Redesigning a minibinder against Vibrio 8-oxo-dGTP diphosphatase

The target is 8-oxo-dGTP diphosphatase from Vibrio, with the sequence: MKHLSMAVVIRDGKVLIQERHRNTQGMIMEFPGGEVGSNESGTDAAIRELHEETHLSGLSHVATYSDINEYGGRIYYVVLHAGESAQPVAHSEERQQTFHWMTAEEIPTHDFYKADVNFIQQHLNKHLCRELKELA

The starting binder is: QERERFRELARRYRRRLEEAGASEEEAVAGFHEAMFFYDQSQGNFKLLYERLEAAANREEDPALKAVAREFVEETRRAMEEAQQ

The two are predicted to dock like this:
Amino acid sequence: MKHLSMAVVIRDGKVLIQERHRNTQGMIMEFPGGEVGSNESGTDAAIRELHEETHLSGLSHVATYSDINEYGGRIYYVVLHAGESAQPVAHSEERQQTFHWMTAEEIPTHDFYKADVNFIQQHLNKHLCRELKELA
Amino acid sequence: QERERFRELARRYRRRLEEAGASEEEAVAGFHEAMFFYDQSQGNFKLLYERLEAAANREEDPALKAVAREFVEETRRAMEEAQQ
Repeated sequence: MKHLSMAVVIRDGKVLIQERHRNTQGMIMEFPGGEVGSNESGTDAAIRELHEETHLSGLSHVATYSDINEYGGRIYYVVLHAGESAQPVAHSEERQQTFHWMTAEEIPTHDFYKADVNFIQQHLNKHLCRELKELA
Repeated sequence: QERERFRELARRYRRRLEEAGASEEEAVAGFHEAMFFYDQSQGNFKLLYERLEAAANREEDPALKAVAREFVEETRRAMEEAQQ
């Protein structure tokens, strides 16, 4: 049974979305992430995968959520806050990855997997709320 | 530091589940769940204990349930000591 963990990276009211293009599938939108190892938590896995995919590190952990993935295992959504200067760096051009910082309104939910859509609809908006940022 | 201490307890919990008859997959799931409850609690240790205890109560295998209940008590003891 495969368990997955996704990094939900928030910077300045926007969330980091990874865009991938496939010749036969078109555009796929997703959070950075991957499989959870047997000796790490879902939270740790998201942080590790984020660093591997984008070189981002040192972000502040805000919350971890869980749901059921398409394989019947667990999927974690790990909310992390990034500083204003955080810039993702693609691991390889061969992966055909593009990173976007999106507002809630910009998110094309029909291009995401079902569990991701559930997370976006139930939890993401409260982490993108300007009220959290106005304390600064 | 408290999280790392909890991780050590959770790794021991995983080993004890296997020793009591859990499959590797079941023991790993127990470890993942424990760490999730810790992270979900965000320093609210009463919530952590409640969630761990509820999971232990739902366990139907007596040997595994005993291990889970011991883990709850070990966690409570460790976190209370850290607060002193």

Every structure and outcome here reflects a computed view of the interface, not a laboratory measurement.

If valine is put in place of the binder's Glu33, binding is predicted to be much poorer. The glutamate, on the second helix, only grazes the target's Arg74, yet with valine the complex has no reliable pose. So faint a contact hardly explains the loss, though valine's low helix propensity may contribute. The starting design stays.

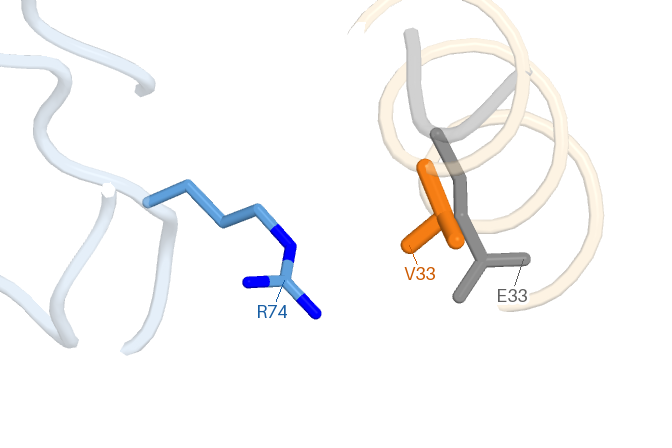
Valine in place of Glu33 near the target's Arg74, with the old side chain gray, the new one orange and target residues blue. The close-ups each come from a single predicted structure, whose polar contacts are dashed; some don't hold up in repeat predictions, and the text doesn't count them.

With histidine in place of Arg7 and tyrosine in place of Glu25, my prediction is that binding weakens greatly. On the first helix, Arg7's salt bridge to the target's Asp44 gives way to a hydrogen bond from histidine to the backbone of target Asn39. Tyr25 rests against target Met1, which the glutamate only brushed. The binder's Phe31 and His32 also gain packing on the target's Ser38 and His3, respectively. Added contacts evidently need not help, and neither replacement can be blamed alone. Both are dropped.

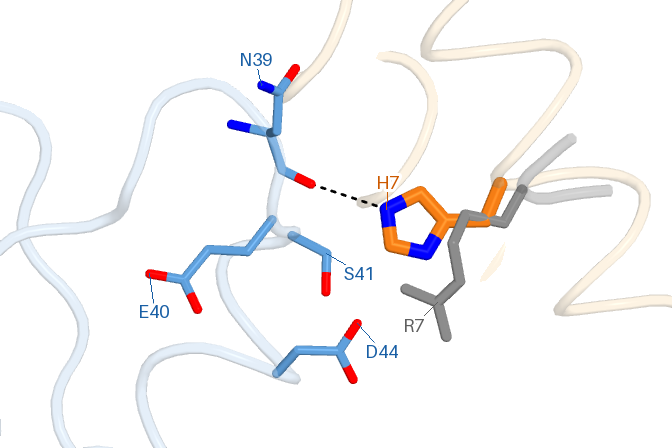
Histidine in place of Arg7, with the target's Asn39, Glu40, Ser41 and Asp44.

With valine in place of Phe36, predicted binding is far worse than that of the best design so far. The phenylalanine, on the second helix, lies across the target's strand residues Thr64, Tyr65, Ser66 and Tyr76. The valine candidate finds no dependable pose, probably because a short, branched side chain cannot cover the same surface. Phe36 stays.

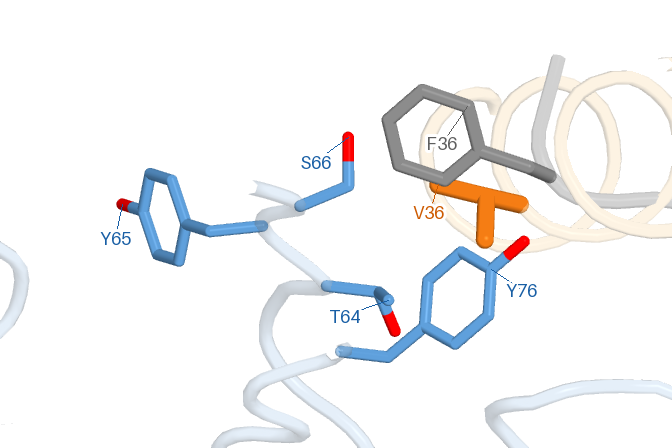
Valine in place of Phe36, with the target's Thr64, Tyr65, Ser66 and Tyr76.

Modelled binding strength with leucine in place of Ala29 seems higher than for the best design so far. Alanine has no steady contact, whereas leucine reaches from the second helix to pack against the target's Arg74. The binder's His32 picks up target His3, while losing its packing on target Val36 and its hydrogen bond to the Gly37 backbone. The longer side chain plausibly fills space that alanine leaves empty. Leu29 is carried forward.

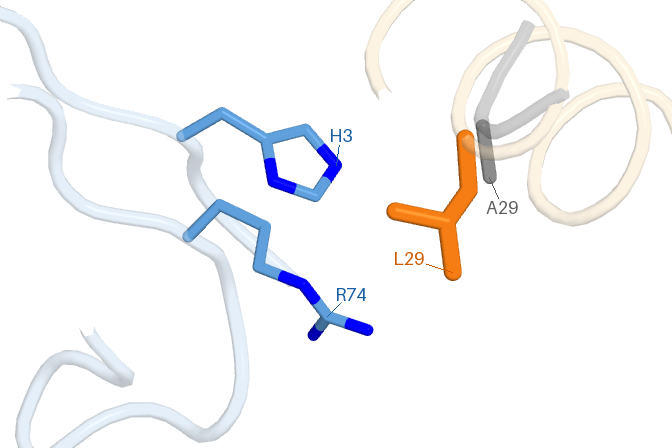
Leucine in place of Ala29, with the target's His3 and Arg74.

If glutamine goes in place of Leu29 and tyrosine in place of Phe36, binding is expected to be much poorer. Leucine packed on the target's Arg74 and phenylalanine on the strand patch around target Tyr76, but this candidate has no trustworthy pose. Both replacements add polar groups at packing sites, which may be costly, though their effects cannot be separated. Neither is kept.

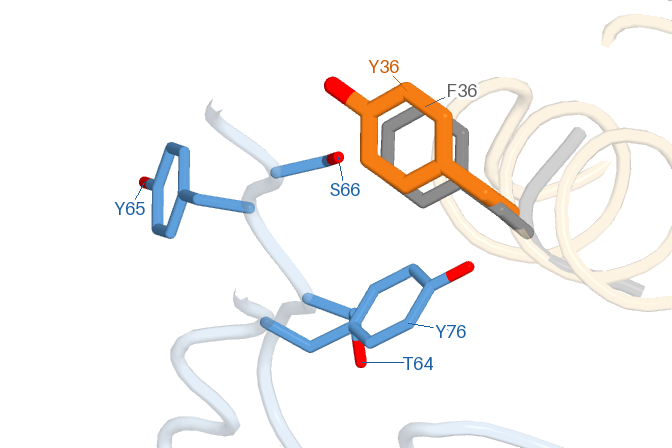
Tyrosine in place of Phe36, with the target's Thr64, Tyr65, Ser66 and Tyr76.

My guess from the prediction is that methionine in place of Phe31 sharply weakens binding. The ring sits on the second helix against the target's loop at Asn39 and Glu40, and with methionine no convincing pose emerges. Greasiness alone appears insufficient here, as this loop may need a flat, rigid partner. Phe31 stays.

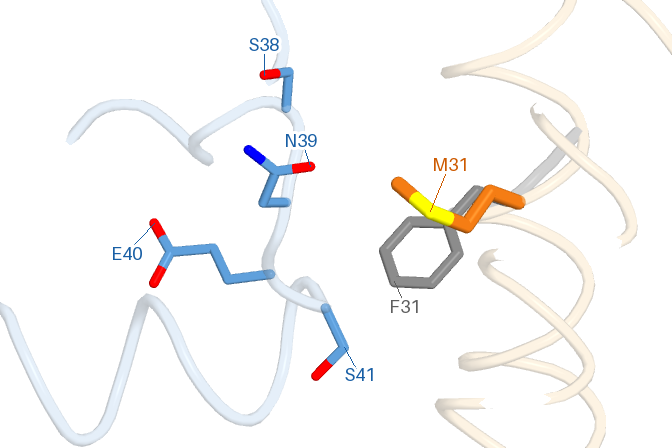
Methionine in place of Phe31, laid onto the earlier design's pose, with the target's Ser38, Asn39, Glu40 and Ser41.

After lysine is put in place of Arg14 and aspartate in place of Glu25, computed binding is better than that of the best design so far. Lysine, on the first helix, keeps arginine's hydrogen bonds to the target's Asn39 and Ser38 backbone, but not its packing on Ser38. Aspartate only skims target Met1, whose backbone the glutamate hydrogen-bonded in the Leu29 design. Meanwhile the binder's Arg11 gains a hydrogen bond to the target's Asn39 backbone, and His32 recovers its contacts with target Val36 and Gly37. Two shorter side chains of unchanged charge may let the loop seat more closely. The credit belongs to the pair, and both are carried forward.

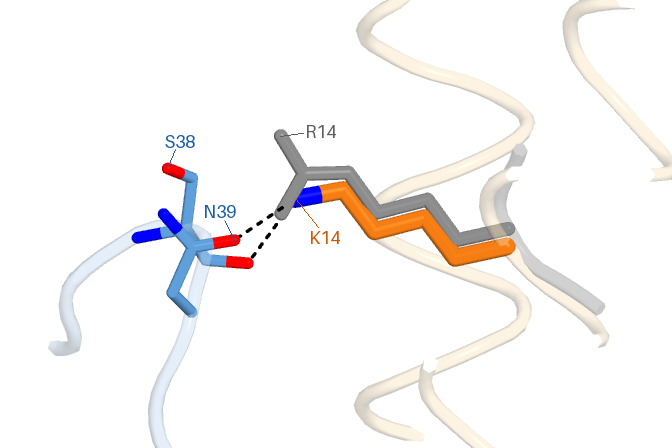
Lysine in place of Arg14, with the target's Ser38 and Asn39.

With methionine in place of Arg7, predicted binding strength appears higher than for the best design so far. The salt bridge to the target's Asp44 disappears, and methionine makes only glancing contact there. The contacts do not explain the gain, although the bridge may be dispensable because the binder's Arg3 also pairs with Asp44. Met7 is carried forward.

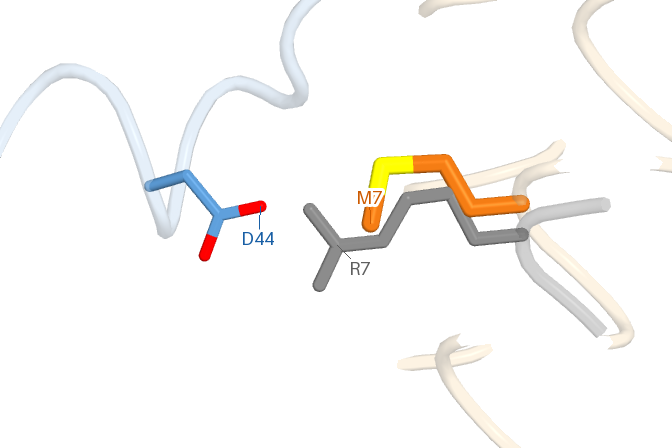
Methionine in place of Arg7, with the target's Asp44.

If histidine goes in place of Arg3 and alanine in place of His32, modelled binding is likely to be far poorer. Arg3 hydrogen-bonded to the target's Ser41 and formed a salt bridge with Asp44. His32 packed on target His3 and Val36 and hydrogen-bonded to the backbone of Gly37 and Glu40. Without them there is no credible pose. A shorter, mostly neutral histidine is a doubtful stand-in for arginine, and alanine offers no side-chain hydrogen bonds, so either could be responsible. Both are discarded.

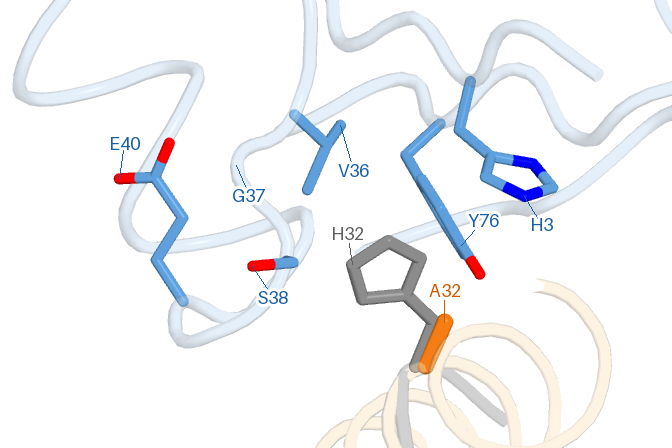
Alanine in place of His32, laid onto the earlier design's pose, with the target's His3, Val36, Gly37, Ser38, Glu40 and Tyr76.

With methionine in place of Phe31 and glycine in place of Asp39, I expect binding to weaken greatly. Phe31 covered the target's Ser38, Asn39 and Glu40, and the binder's Asp39 hydrogen-bonded to target Thr43. The candidate has no reliable pose. Glycine removes that polar side chain and could loosen the second helix, but methionine alone already gave a similar result, so glycine's cost is unknown. Neither is retained.

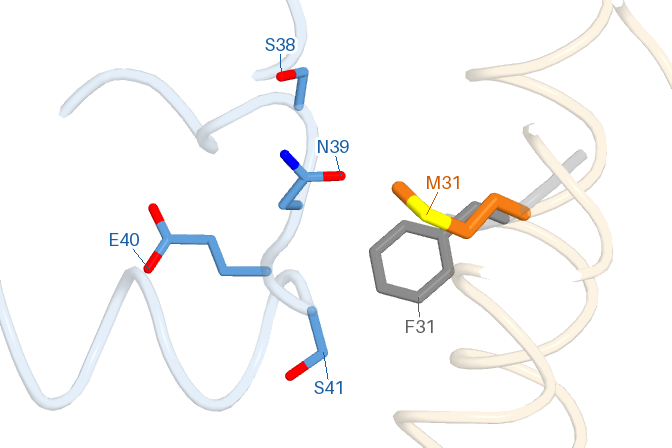
Methionine in place of Phe31, with the target's Ser38, Asn39, Glu40 and Ser41.

With methionine in place of both Arg3 and Phe36, computed binding is much worse than that of the best design so far. Position 3 loses the target's Ser41 and Asp44 and finds no steady partner. Position 36 leaves its strand patch and only brushes target Arg74. The binder shifts, with Lys14 losing its hydrogen bonds to target Ser38 and Asn39, and Val28 its packing on Ser38. Removing a charge pair and a ring together seems to unseat it. Both replacements are dropped.

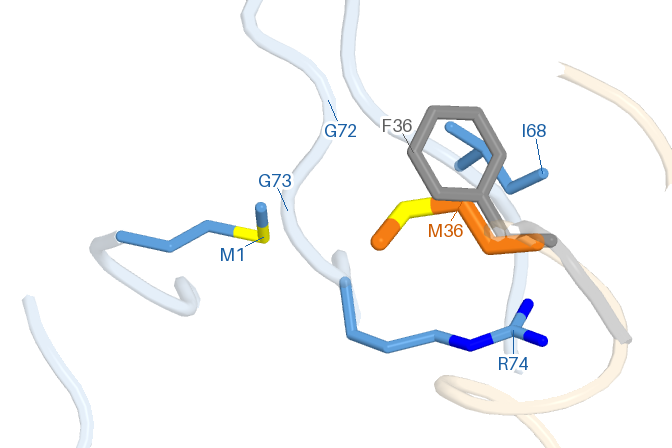
Methionine in place of Phe36, with the old binder laid onto the new pose and the target's Met1, Ile68, Gly72, Gly73 and Arg74.

Predicted binding strength with tryptophan in place of Phe36 seems lower than for the best design so far. Tryptophan still packs on the target's Thr64, Ser66 and Tyr76 and adds a hydrogen bond to the Thr64 backbone, but loses Tyr65. The loss is milder than with valine, suggesting that the patch prefers a ring and that phenylalanine's size fits it better. Phe36 stays.

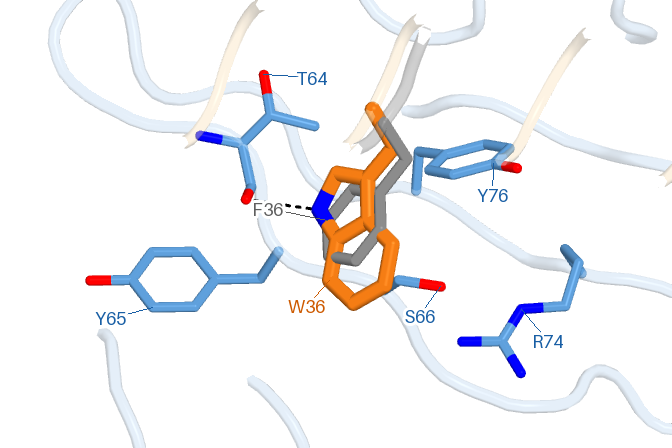
Tryptophan in place of Phe36, with the target's Thr64, Tyr65, Ser66, Arg74 and Tyr76.

If lysine goes in place of Arg3 and tryptophan in place of Phe36, binding is predicted to be much poorer. The original residues held the target's Ser41 and Asp44 and the strand patch, respectively, and now no dependable pose is found. Tryptophan alone kept its pose and cost less, so lysine probably adds to the damage. Arginine's forked, hydrogen-bonding tip may matter as well as its charge. Neither replacement is kept.

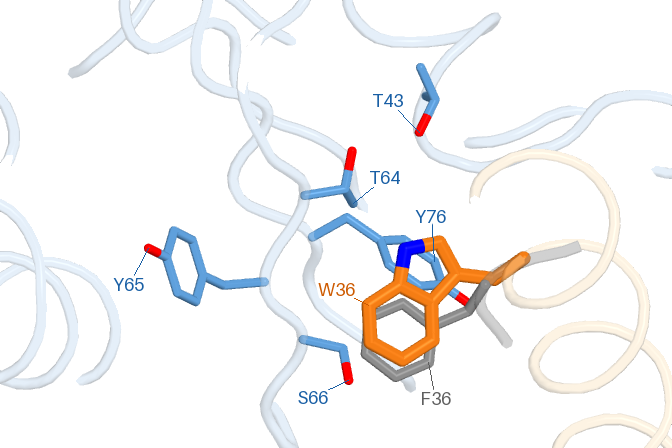
Tryptophan in place of Phe36, with the target's Thr43, Thr64, Tyr65, Ser66 and Tyr76.

My prediction is that glutamine in place of Phe31 weakens binding severely. Packing across the target's Ser38, Asn39 and Glu40 is exchanged for a hydrogen bond to Asn39. The binder's Arg11 and Lys14 lose their hydrogen bonds to this loop, although Arg11 now packs on target Asn39 and Met35 on target Glu40. Together with the methionine result, this suggests that the ring positions the loop for neighbouring contacts. Phe31 stays.

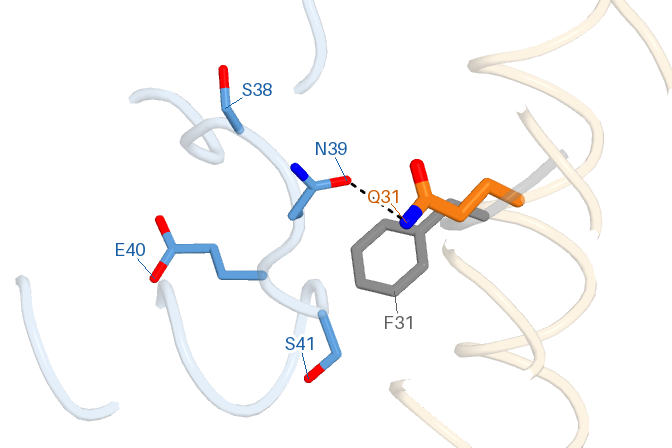
Glutamine in place of Phe31, with the target's Ser38, Asn39, Glu40 and Ser41.

With arginine in place of Leu29, modelled binding is on par with that of the best design so far. Packing on the target's Arg74 goes, and the new side chain only grazes target His3. That packing therefore looks nonessential, and the contacts leave it unclear why both residues serve where alanine did less well. Leu29 is retained.

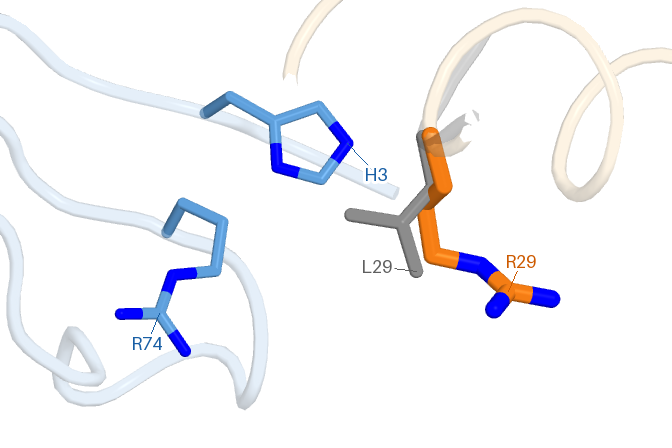
Arginine in place of Leu29, with the target's His3 and Arg74.

Computed binding strength with tyrosine in place of Asp25 looks lower than for the best design so far. Aspartate scarcely reaches the target's Met1, while tyrosine packs on both Met1 and His3. The extra contact does not account for the decline, but both candidates with tyrosine here fare worse, hinting that bulk or loss of the negative charge is unwelcome. Asp25 stays.

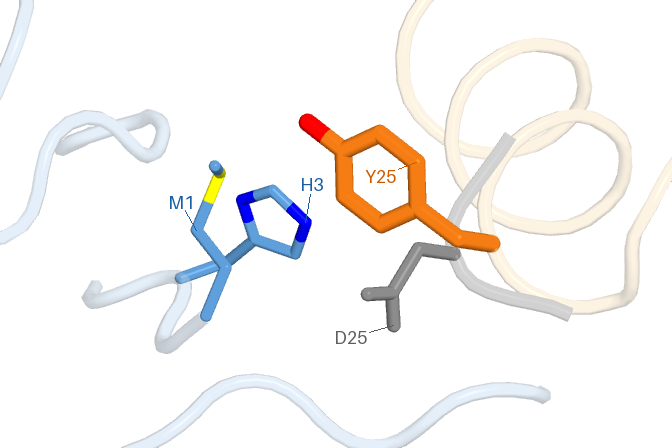
Tyrosine in place of Asp25, with the target's Met1 and His3.

If alanine goes in place of Lys14 and lysine in place of Gln42, binding is expected to be far poorer. Alanine cannot keep lysine's hydrogen bonds to the target's Ser38 and Asn39. In the binder's loop, position 42 trades a hydrogen bond to the backbone of target Val62 for bonds to the backbone and side chain of target His61. The pose moves, and His32 loses target Val36. Either replacement could drive the shift, and both are dropped.

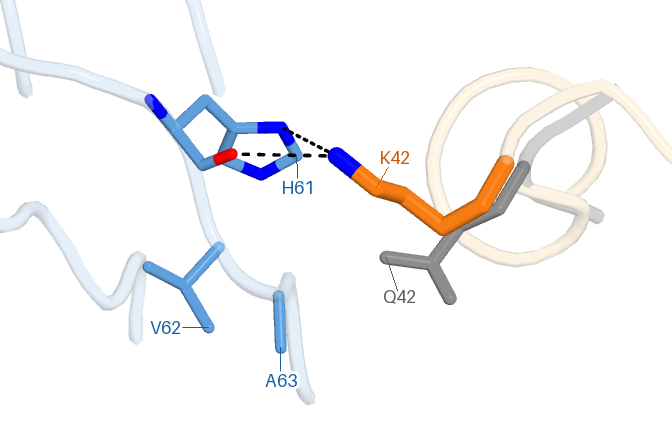
Lysine in place of Gln42, with the target's His61, Val62 and Ala63.

The best design overall carries Met7, Lys14, Asp25 and Leu29. It is predicted to bind far better than the starting design, with a confidently modelled interface. Its sequence is: QERERFMELARRYKRRLEEAGASEDEAVLGFHEAMFFYDQSQGNFKLLYERLEAAANREEDPALKAVAREFVEETRRAMEEAQQ

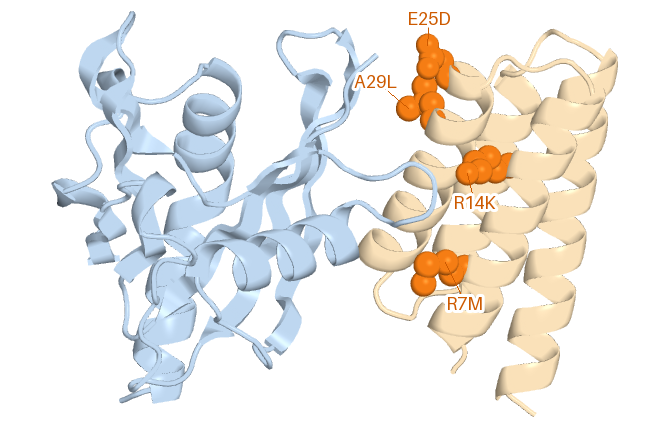
The whole final complex, with the target pale blue, the binder pale orange and side chains that differ from the start as orange spheres.

The predictions favor a binder with two phenylalanines on its second helix: Phe31 against the target's Ser38 to Glu40 loop, and Phe36 across target Thr64, Tyr65, Ser66 and Tyr76. Every tested departure from them fares worse. They also favor keeping the surrounding hydrogen bonds, from Arg11, Lys14 and His32 to that loop, from Arg3 to target Ser41 alongside its salt bridge with Asp44, from Asp39 to target Thr43, and from Gln42 to target Val62. None of these is tested by a lone replacement, so their individual worth is less certain. Val28 and Met35 add nonpolar packing on target Ser38 and Ser41.

At the margins, the predictions favor leucine or arginine at binder position 29, methionine over arginine at 7, and a small acidic residue at 25. They argue against valine at 33, tyrosine at 25, and giving up a well-fitted ring for the sake of a new hydrogen bond.